Designing a binder for the sheet edge of mitochondrial elongation factor Ts

The exposed edge of a β-sheet poses a particular chemical problem. Its backbone amides and carbonyls can pair with almost any strand, so a binder has to distinguish itself through the side chains it lays on either face. The target here was mitochondrial elongation factor Ts from Hemiselmis, possibly a single domain of it, which offered such an edge with a helix on one side and more sheet on the other. Structures and outcomes alike came from computation, and nothing was measured at the bench.

Target sequence: MHTGMGEGLGKVGVLVGLESETKDTDGLAQLGYSLAMHVAAAKPLYCNVADIPQEDEDREKNVFVQQAQESGKSKEIAEKMTAGRIKKWHEDVVLHEQVYLIGGDGKAKVAKVLEEASASLGSKVTLTGFARIKCGETNDEPKKED

Starting binder, a 66-residue miniprotein: SYYLNLLFIFEDSPGFFKMFEMKISKEQVAKLKDIVATVKQNKDGSVTVILEIDDEKREFTFPPPQ

Backbone model:
């Protein structure tokens, strides 16, 4: 007896918002599909760098500054190390800064892909937001206000 | 025009995709980061998604991916 447990259908749901005046709605839909696949795989936390709450950025910066101080590096080197780590962190968690996973040469960021798609579709395409939802997962409850 | 792209990925199939144009105000566009989505998997394997933006609800039901 080994089965029985639905391996959950519905693993991940993704919403991606695009704004454009293009008349090529088929091309826009193909782009939206690819961006949604990217979001599902890359799991961004923020849409743009400007969307990062200051407290989140400060927390990450404090970690990197502490690590640099523990290494005994000069102030100038520590500042360069911290700036580089922040940039890498943005590339890990900010959608527009992530390397696009769904095609291309493995180097282009999502922001560049949108720029190229804007040219291809004949109108500016803006990625305005996203949501990533694990489907079928629960550990009890939606939060209710009591 | 604003378009919302909805993708659901299942373990052994490509899932469901839908793009639809939304009639929304400039104020609602600013709130799209806060879209509330409710996802329900029905007994027959279909998936129902309810999207809420302010007071507007849109409901979609997708057949099983198989």
């Amino acid at each position: 007896m080994h089965t029985g447990m639905g391996e959950g259908l519905g693993k991940v749901g993704v919403l991606v918002g695009l704004e454009s005046e293009t008349k090529d709605t088929d091309g826009l839909a193909q782009l939206g599909y690819s961006l949604a696949m990217h979001v599902a795989a890359a799991k961004p936390l923020y849409c743009n760098v400007a969307d990062i709450p200051q407290e989140d950025e400060d927390r990450e910066k404090n970690v990197f500054v502490q690590q640099a101080q523990e290494s005994g590096k000069s102030k100038e080197i520590a500042e360069k190390m911290t700036a580089g780590r922040i940039k890498k962190w943005h590339e890990d968690v900010v959608l527009h800064e992530q390397v696009y996973l769904i095609g291309g040469d493995g180097k282009a960021k999502v922001a560049k892909v949108l720029e190229e798609a804007s040219a291809s579709l004949g109108s500016k395409v803006t990625l305005t937001g996203f949501a990533r939802i694990k489907c079928g997962e629960t550990n009890d409850e939606p939060k209710k206000e009591d | 025009s604003y378009y919302l792209n909805l993708l659901f990925i299942f373990e052994d199939s490509p899932g469901f995709f839908k793009m639809f144009e939304m009639k929304i105000s400039k104020e609602q566009v600013a709130k799209l980061k806060d879209i509330v989505a409710t996802v329900k998997q029905n007994k027959d394997g279909s998936v129902t998604v309810i999207l809420e933006i302010d007071d507007e609800k849109r409901e979609f039901t997708f057949p099983p991916p198989q």

The binder's first strand began antiparallel to the target's, with backbone hydrogen bonds from binder Ser1, Tyr3, Asn5, Leu7 and Ile9 to the stretch between target Ser20 and Lys11. On one face, binder side chains met the helix around target Leu28 to Met37; on the other, they lay over target Leu15, Thr128 and Ile133. All mutations were in the binder, and each variant was built from and compared with the running best.

The first variant combined Asn5 to Phe, Ala30 to Val and Val36 to Ile, and it ranked better. Asn5 had hydrogen-bonded to the backbone of target Val16 and rested against Val16 and Gly32. Phe5 kept the strand pairing and those packing partners, and extended to target Leu18, Leu28 and Ala29. A ring suits this greasy gap between strand and helix, where glycine leaves room. The pose also shifted, bringing binder Val49 and Phe60 onto target Leu15. Positions 30 and 36 made no steady contact, so Phe5 was the likeliest contributor, though it was not tested alone. All three mutations were carried forward.

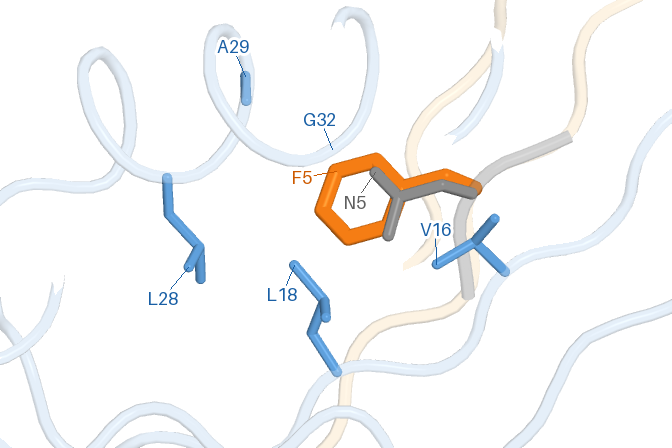
Asn5 to Phe near target Val16, Leu18, Leu28, Ala29 and Gly32, with the old side chain gray, the new one orange and target residues blue. Here and below, any dashes link polar atoms that lie close in one sampled model; some don't hold up in repeat predictions, and the text doesn't count them.

Met19 to Pro was predicted to be very harmful. Met19, in the binder's second strand, had leaned on target Leu28 and Ala29, whereas the variant could not be placed with confidence. Proline lacks an amide hydrogen and restricts the backbone, so it probably disturbed the strand as well as removing a helix contact.

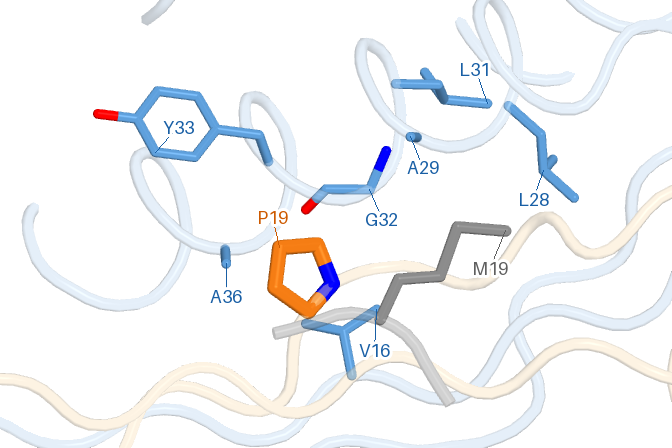
Met19 to Pro, overlaid on the earlier pose, near target Leu28, Ala29, Gly32 and Tyr33.

With Ser1 to Lys and Phe5 to Tyr, predicted affinity was much lower, and again no reliable pose emerged. Ser1 had bonded to target Ser20 and Glu21 through its backbone, which lysine could in principle also do. The tyrosine hydroxyl, brought into largely nonpolar surroundings, was the more obvious suspect, but the two effects could not be separated.

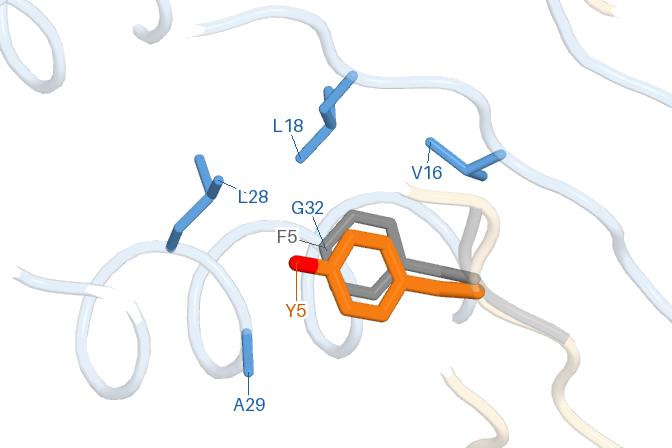
Phe5 to Tyr among target Val16, Leu18, Leu28, Ala29 and Gly32.

Phe10 to Tyr, Lys33 to Leu and Ile35 to Ala together ranked far worse, leaving the binding mode uncertain. Phe10 had lain against target Lys11, Ile35 had only grazed it, and Lys33 had no lasting target contact. So little interface hardly explained the result; trimming Ile35 may have weakened the binder's own packing.

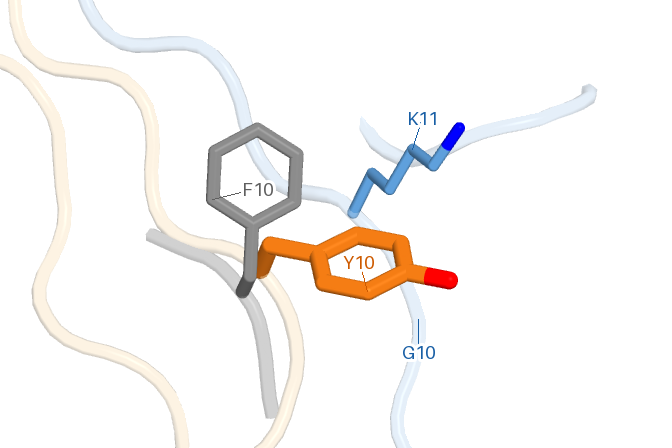
Phe10 to Tyr beside target Gly10 and Lys11.

Pairing Phe5 to Tyr with Arg58 to Glu gave a much lower predicted affinity. Tyr5 held the backbone pairing and most of the ring contacts but no longer packed on target Val16. Glu58 stayed against target Ile133 while losing the arginine's contact with Thr138. Both tyrosine variants had now fared badly, consistent with a cost for burying the hydroxyl, although the charge reversal could also have mattered.

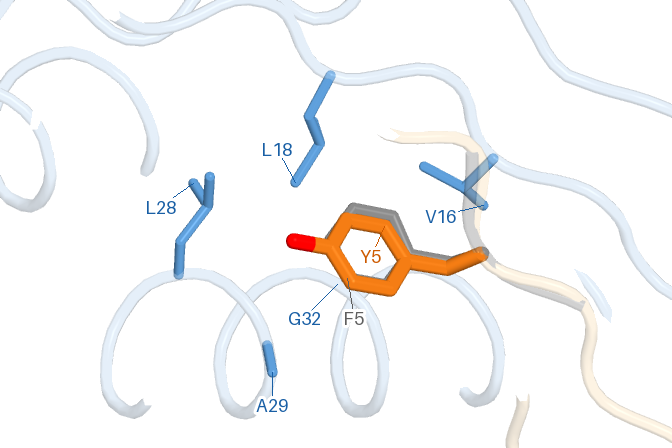
Phe5 to Tyr with target Val16, Leu18, Leu28, Ala29 and Gly32.

On its own, Tyr2 to Asn ranked far worse. The tyrosine had covered target Gly17, Glu19 and Thr128 and hydrogen-bonded to the threonine; with asparagine there was no trustworthy pose. A short amide presumably could supply neither the flat surface nor the reach.

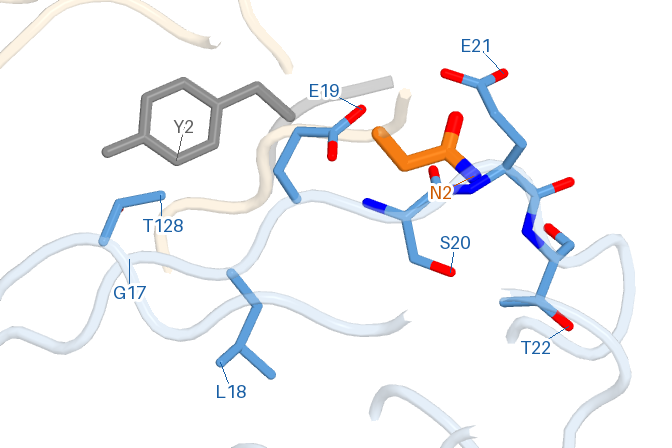
Tyr2 to Asn, overlaid on the earlier pose, near target Gly17, Glu19 and Thr128.

The combination of Phe10 to Val, Glu11 to Gln and Phe17 to Met was predicted to be strongly harmful. Val10 and Gln11 merely brushed the target around Gly10, where their predecessors had packed. Met17 retained target Tyr33 but lost Gly32, and binder Phe5 and Phe8 slipped off target Val16 and Gly13. Giving up two rings seemed to loosen both the strand's end and the helix face.

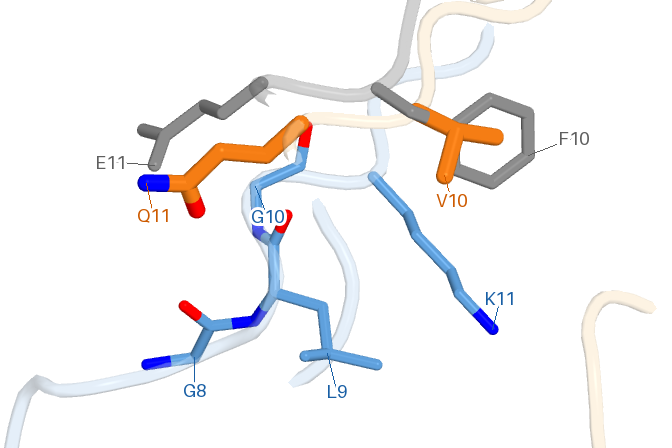
Glu11 to Gln and Phe10 to Val near target Gly8, Leu9, Gly10 and Lys11.

Lys33 to Gly, made alone, was predicted to be helpful and joined the running best. Neither residue touched the target steadily, so the contacts offered no explanation. Glycine may have let this binder loop turn with less strain.

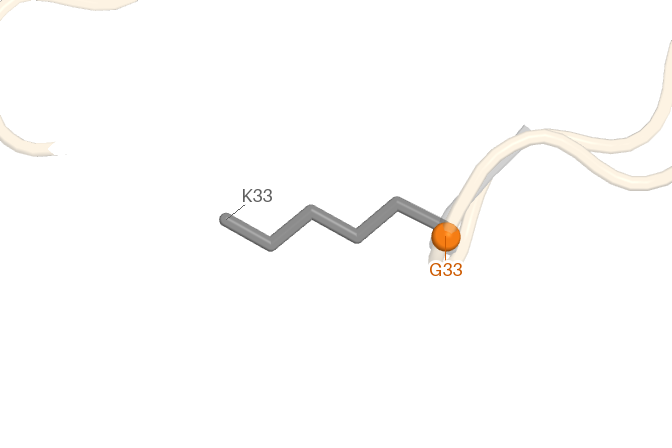
Lys33 to Gly, with no target residue close enough to be drawn.

A variant carrying Phe10 to Leu and Pro63 to Asp ranked worse. Leu10 still lay on target Lys11, and Asp63, like the proline, only skimmed target Thr128, but binder Glu11 lost its contact with target Gly10. A smaller side chain at 10 or a more flexible binder tail could each have contributed.

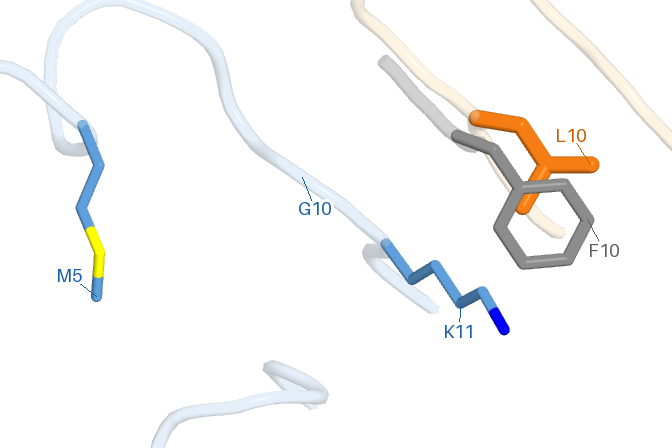
Phe10 to Leu near target Met5, Gly10 and Lys11.

Predicted affinity was lower with Asp34 to Gly. Neither residue held a steady target contact, and the only change, binder Tyr2 gaining target Gly17, did not account for the drop. A second consecutive glycine may have left the loop too floppy.

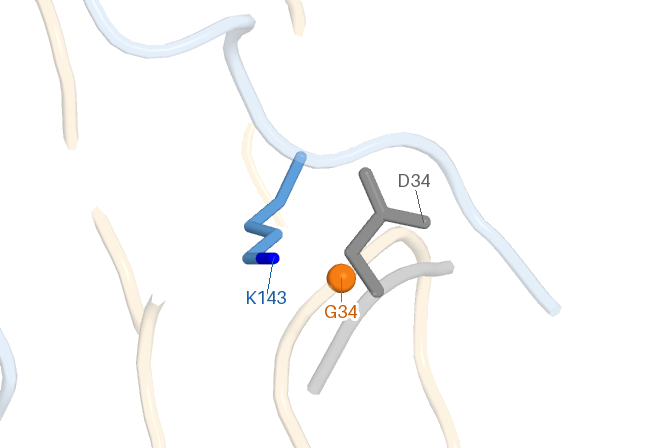
Asp34 to Gly with target Lys143.

Phe5 to Gly with Phe62 to Tyr ranked far worse. Gly5 kept the backbone bond to target Val16 but gave up all the ring's packing. Phe62 had sat on target Leu15, Gly129 and Phe130, whereas Tyr62 found no stable contact, and binder Phe60 came off target Ile133. Both faces lost hydrophobic cover at once, and the surviving backbone bond evidently could not compensate.

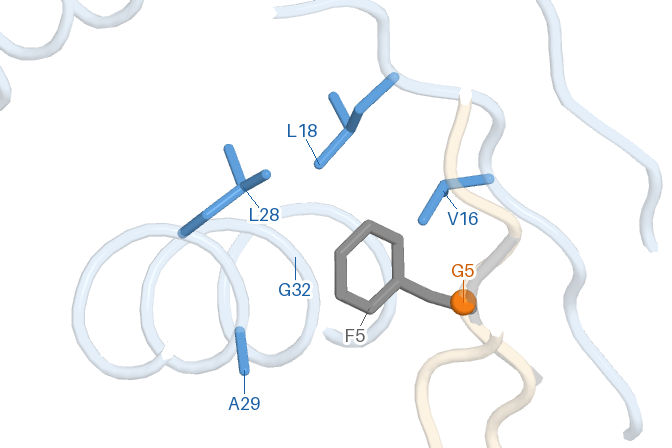
Phe5 to Gly beside target Val16, Leu18, Leu28, Ala29 and Gly32.

Taken together, Val49 to Thr, Asp54 to Leu and Pro63 to Tyr were predicted to be harmful. Thr49 still met target Leu15, though now with a polar group, and Tyr63 gained no real purchase on target Thr128. The clearest loss was the salt bridge from binder Asp54 to target Lys11, which leucine could not make, although its share of the cost was not isolated.

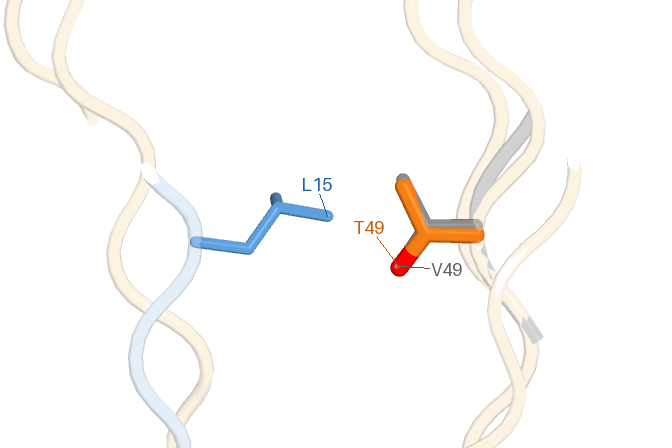
Val49 to Thr beside target Leu15.

Phe8 to Ala plus Phe17 to His brought a far lower predicted affinity. Ala8 no longer covered target Gly13, and His17 kept target Tyr33 but not Gly32. Binder Phe5 also moved from target Val16, Leu18 and Leu28 toward Tyr33 and Ala36. Both replaced rings had lain over target glycines, whose exposed backbone probably suits a broad nonpolar side chain.

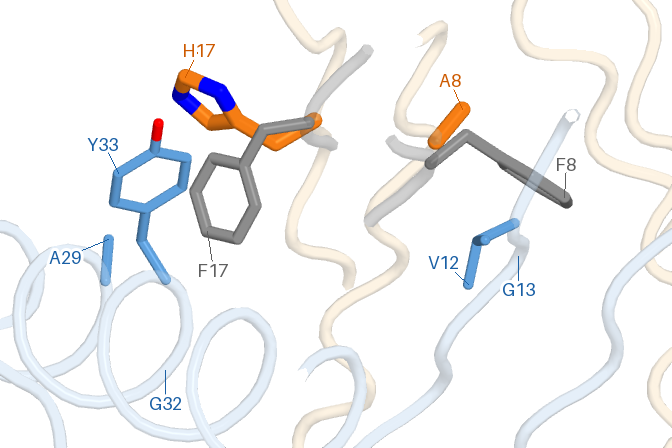
Phe17 to His and Phe8 to Ala near target Val12, Gly13, Gly32 and Tyr33.

The variant with Leu7 to Phe and Phe10 to Tyr ranked worse. Phe7 preserved the leucine's backbone pairing and its contacts with target Tyr33, Ala36 and Met37, and added packing on Val14, while Tyr10 stayed on target Lys11. No lost contact explained the outcome; the larger ring may have crowded the helix, or the hydroxyl may have been unwelcome.

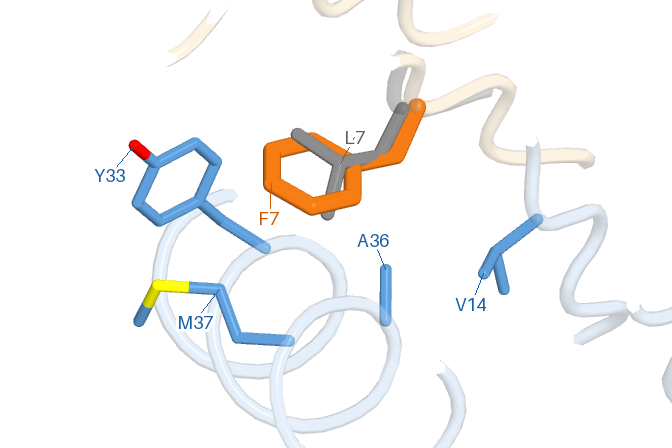
Leu7 to Phe among target Val14, Tyr33, Ala36 and Met37.

Glu11 to Gln by itself was predicted to be harmless, ranking about the same, and was not retained. Its contact with target Gly10 became lighter. The charge thus seemed dispensable here, suggesting that the earlier triple mutant had suffered mainly at positions 10 or 17.

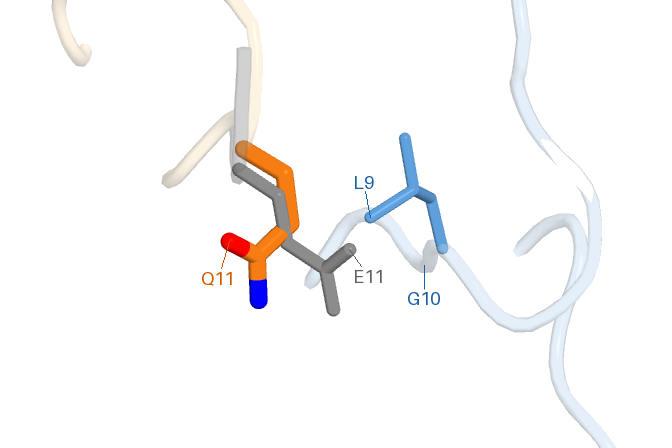
Glu11 to Gln beside target Leu9 and Gly10.

With Val39 to Ala and Val49 to Ala, predicted affinity was higher, and both were kept. Position 39 had no steady contact either way, and Ala49 only grazed target Leu15, where valine had packed. Elsewhere, binder Ser1 gained a hydrogen bond to target Glu19, and binder Glu11 a salt bridge with target Lys134. Binder Phe5 traded target Val16 for Tyr33, while binder Leu6 and Leu7 lost target Leu15 and Tyr33, respectively. The smaller side chains may have let the binder settle differently, but neither could be credited alone.

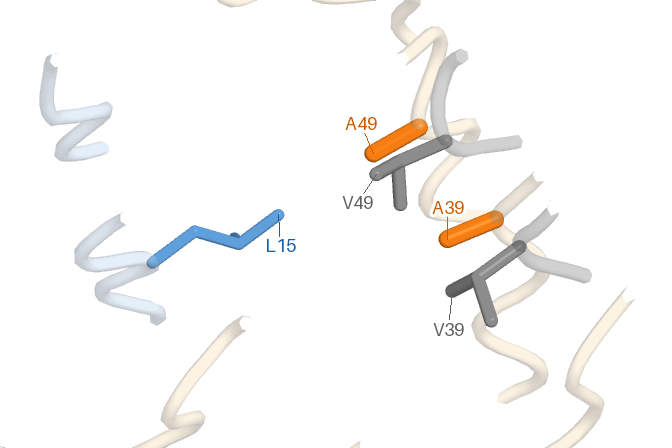
Val49 to Ala and Val39 to Ala, with target Leu15.

That variant was the overall best, ranking far better than the start with a confidently predicted interface. It carried Asn5 to Phe, Ala30 to Val, Lys33 to Gly, Val36 to Ile, Val39 to Ala and Val49 to Ala.

Final binder: SYYLFLLFIFEDSPGFFKMFEMKISKEQVVKLGDIIATAKQNKDGSVTAILEIDDEKREFTFPPPQ

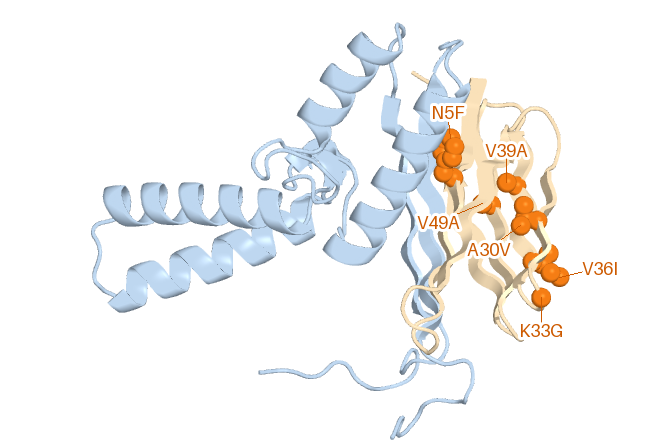
The final complex, with the target pale blue, the binder pale orange and side chains that differ from the start as orange spheres.

For this target, the predictions favored a binder strand paired along the edge from Gly10 to Ser20, with nonpolar cover on both faces. Toward the helix, that meant binder Phe5 against target Leu18, Leu28 and Gly32, supported by binder Leu7 and Met19, with phenylalanine retained at 17. Across the sheet, it meant binder Tyr2 on target Thr128, binder Phe8 over target Gly13, and binder Leu51, Phe60 and Phe62 around target Leu15 and Ile133. At the rim, binder Phe10, Asp34 and Asp54 met target Lys11. Small residues were favored at binder position 33 and jointly at 39 and 49, but glycine was not at 34. The predictions argued against proline at 19 and shortening Tyr2 and, less cleanly because these mutations came in groups, against shrinking the interface phenylalanines, adding hydroxyls to them or enlarging Leu7.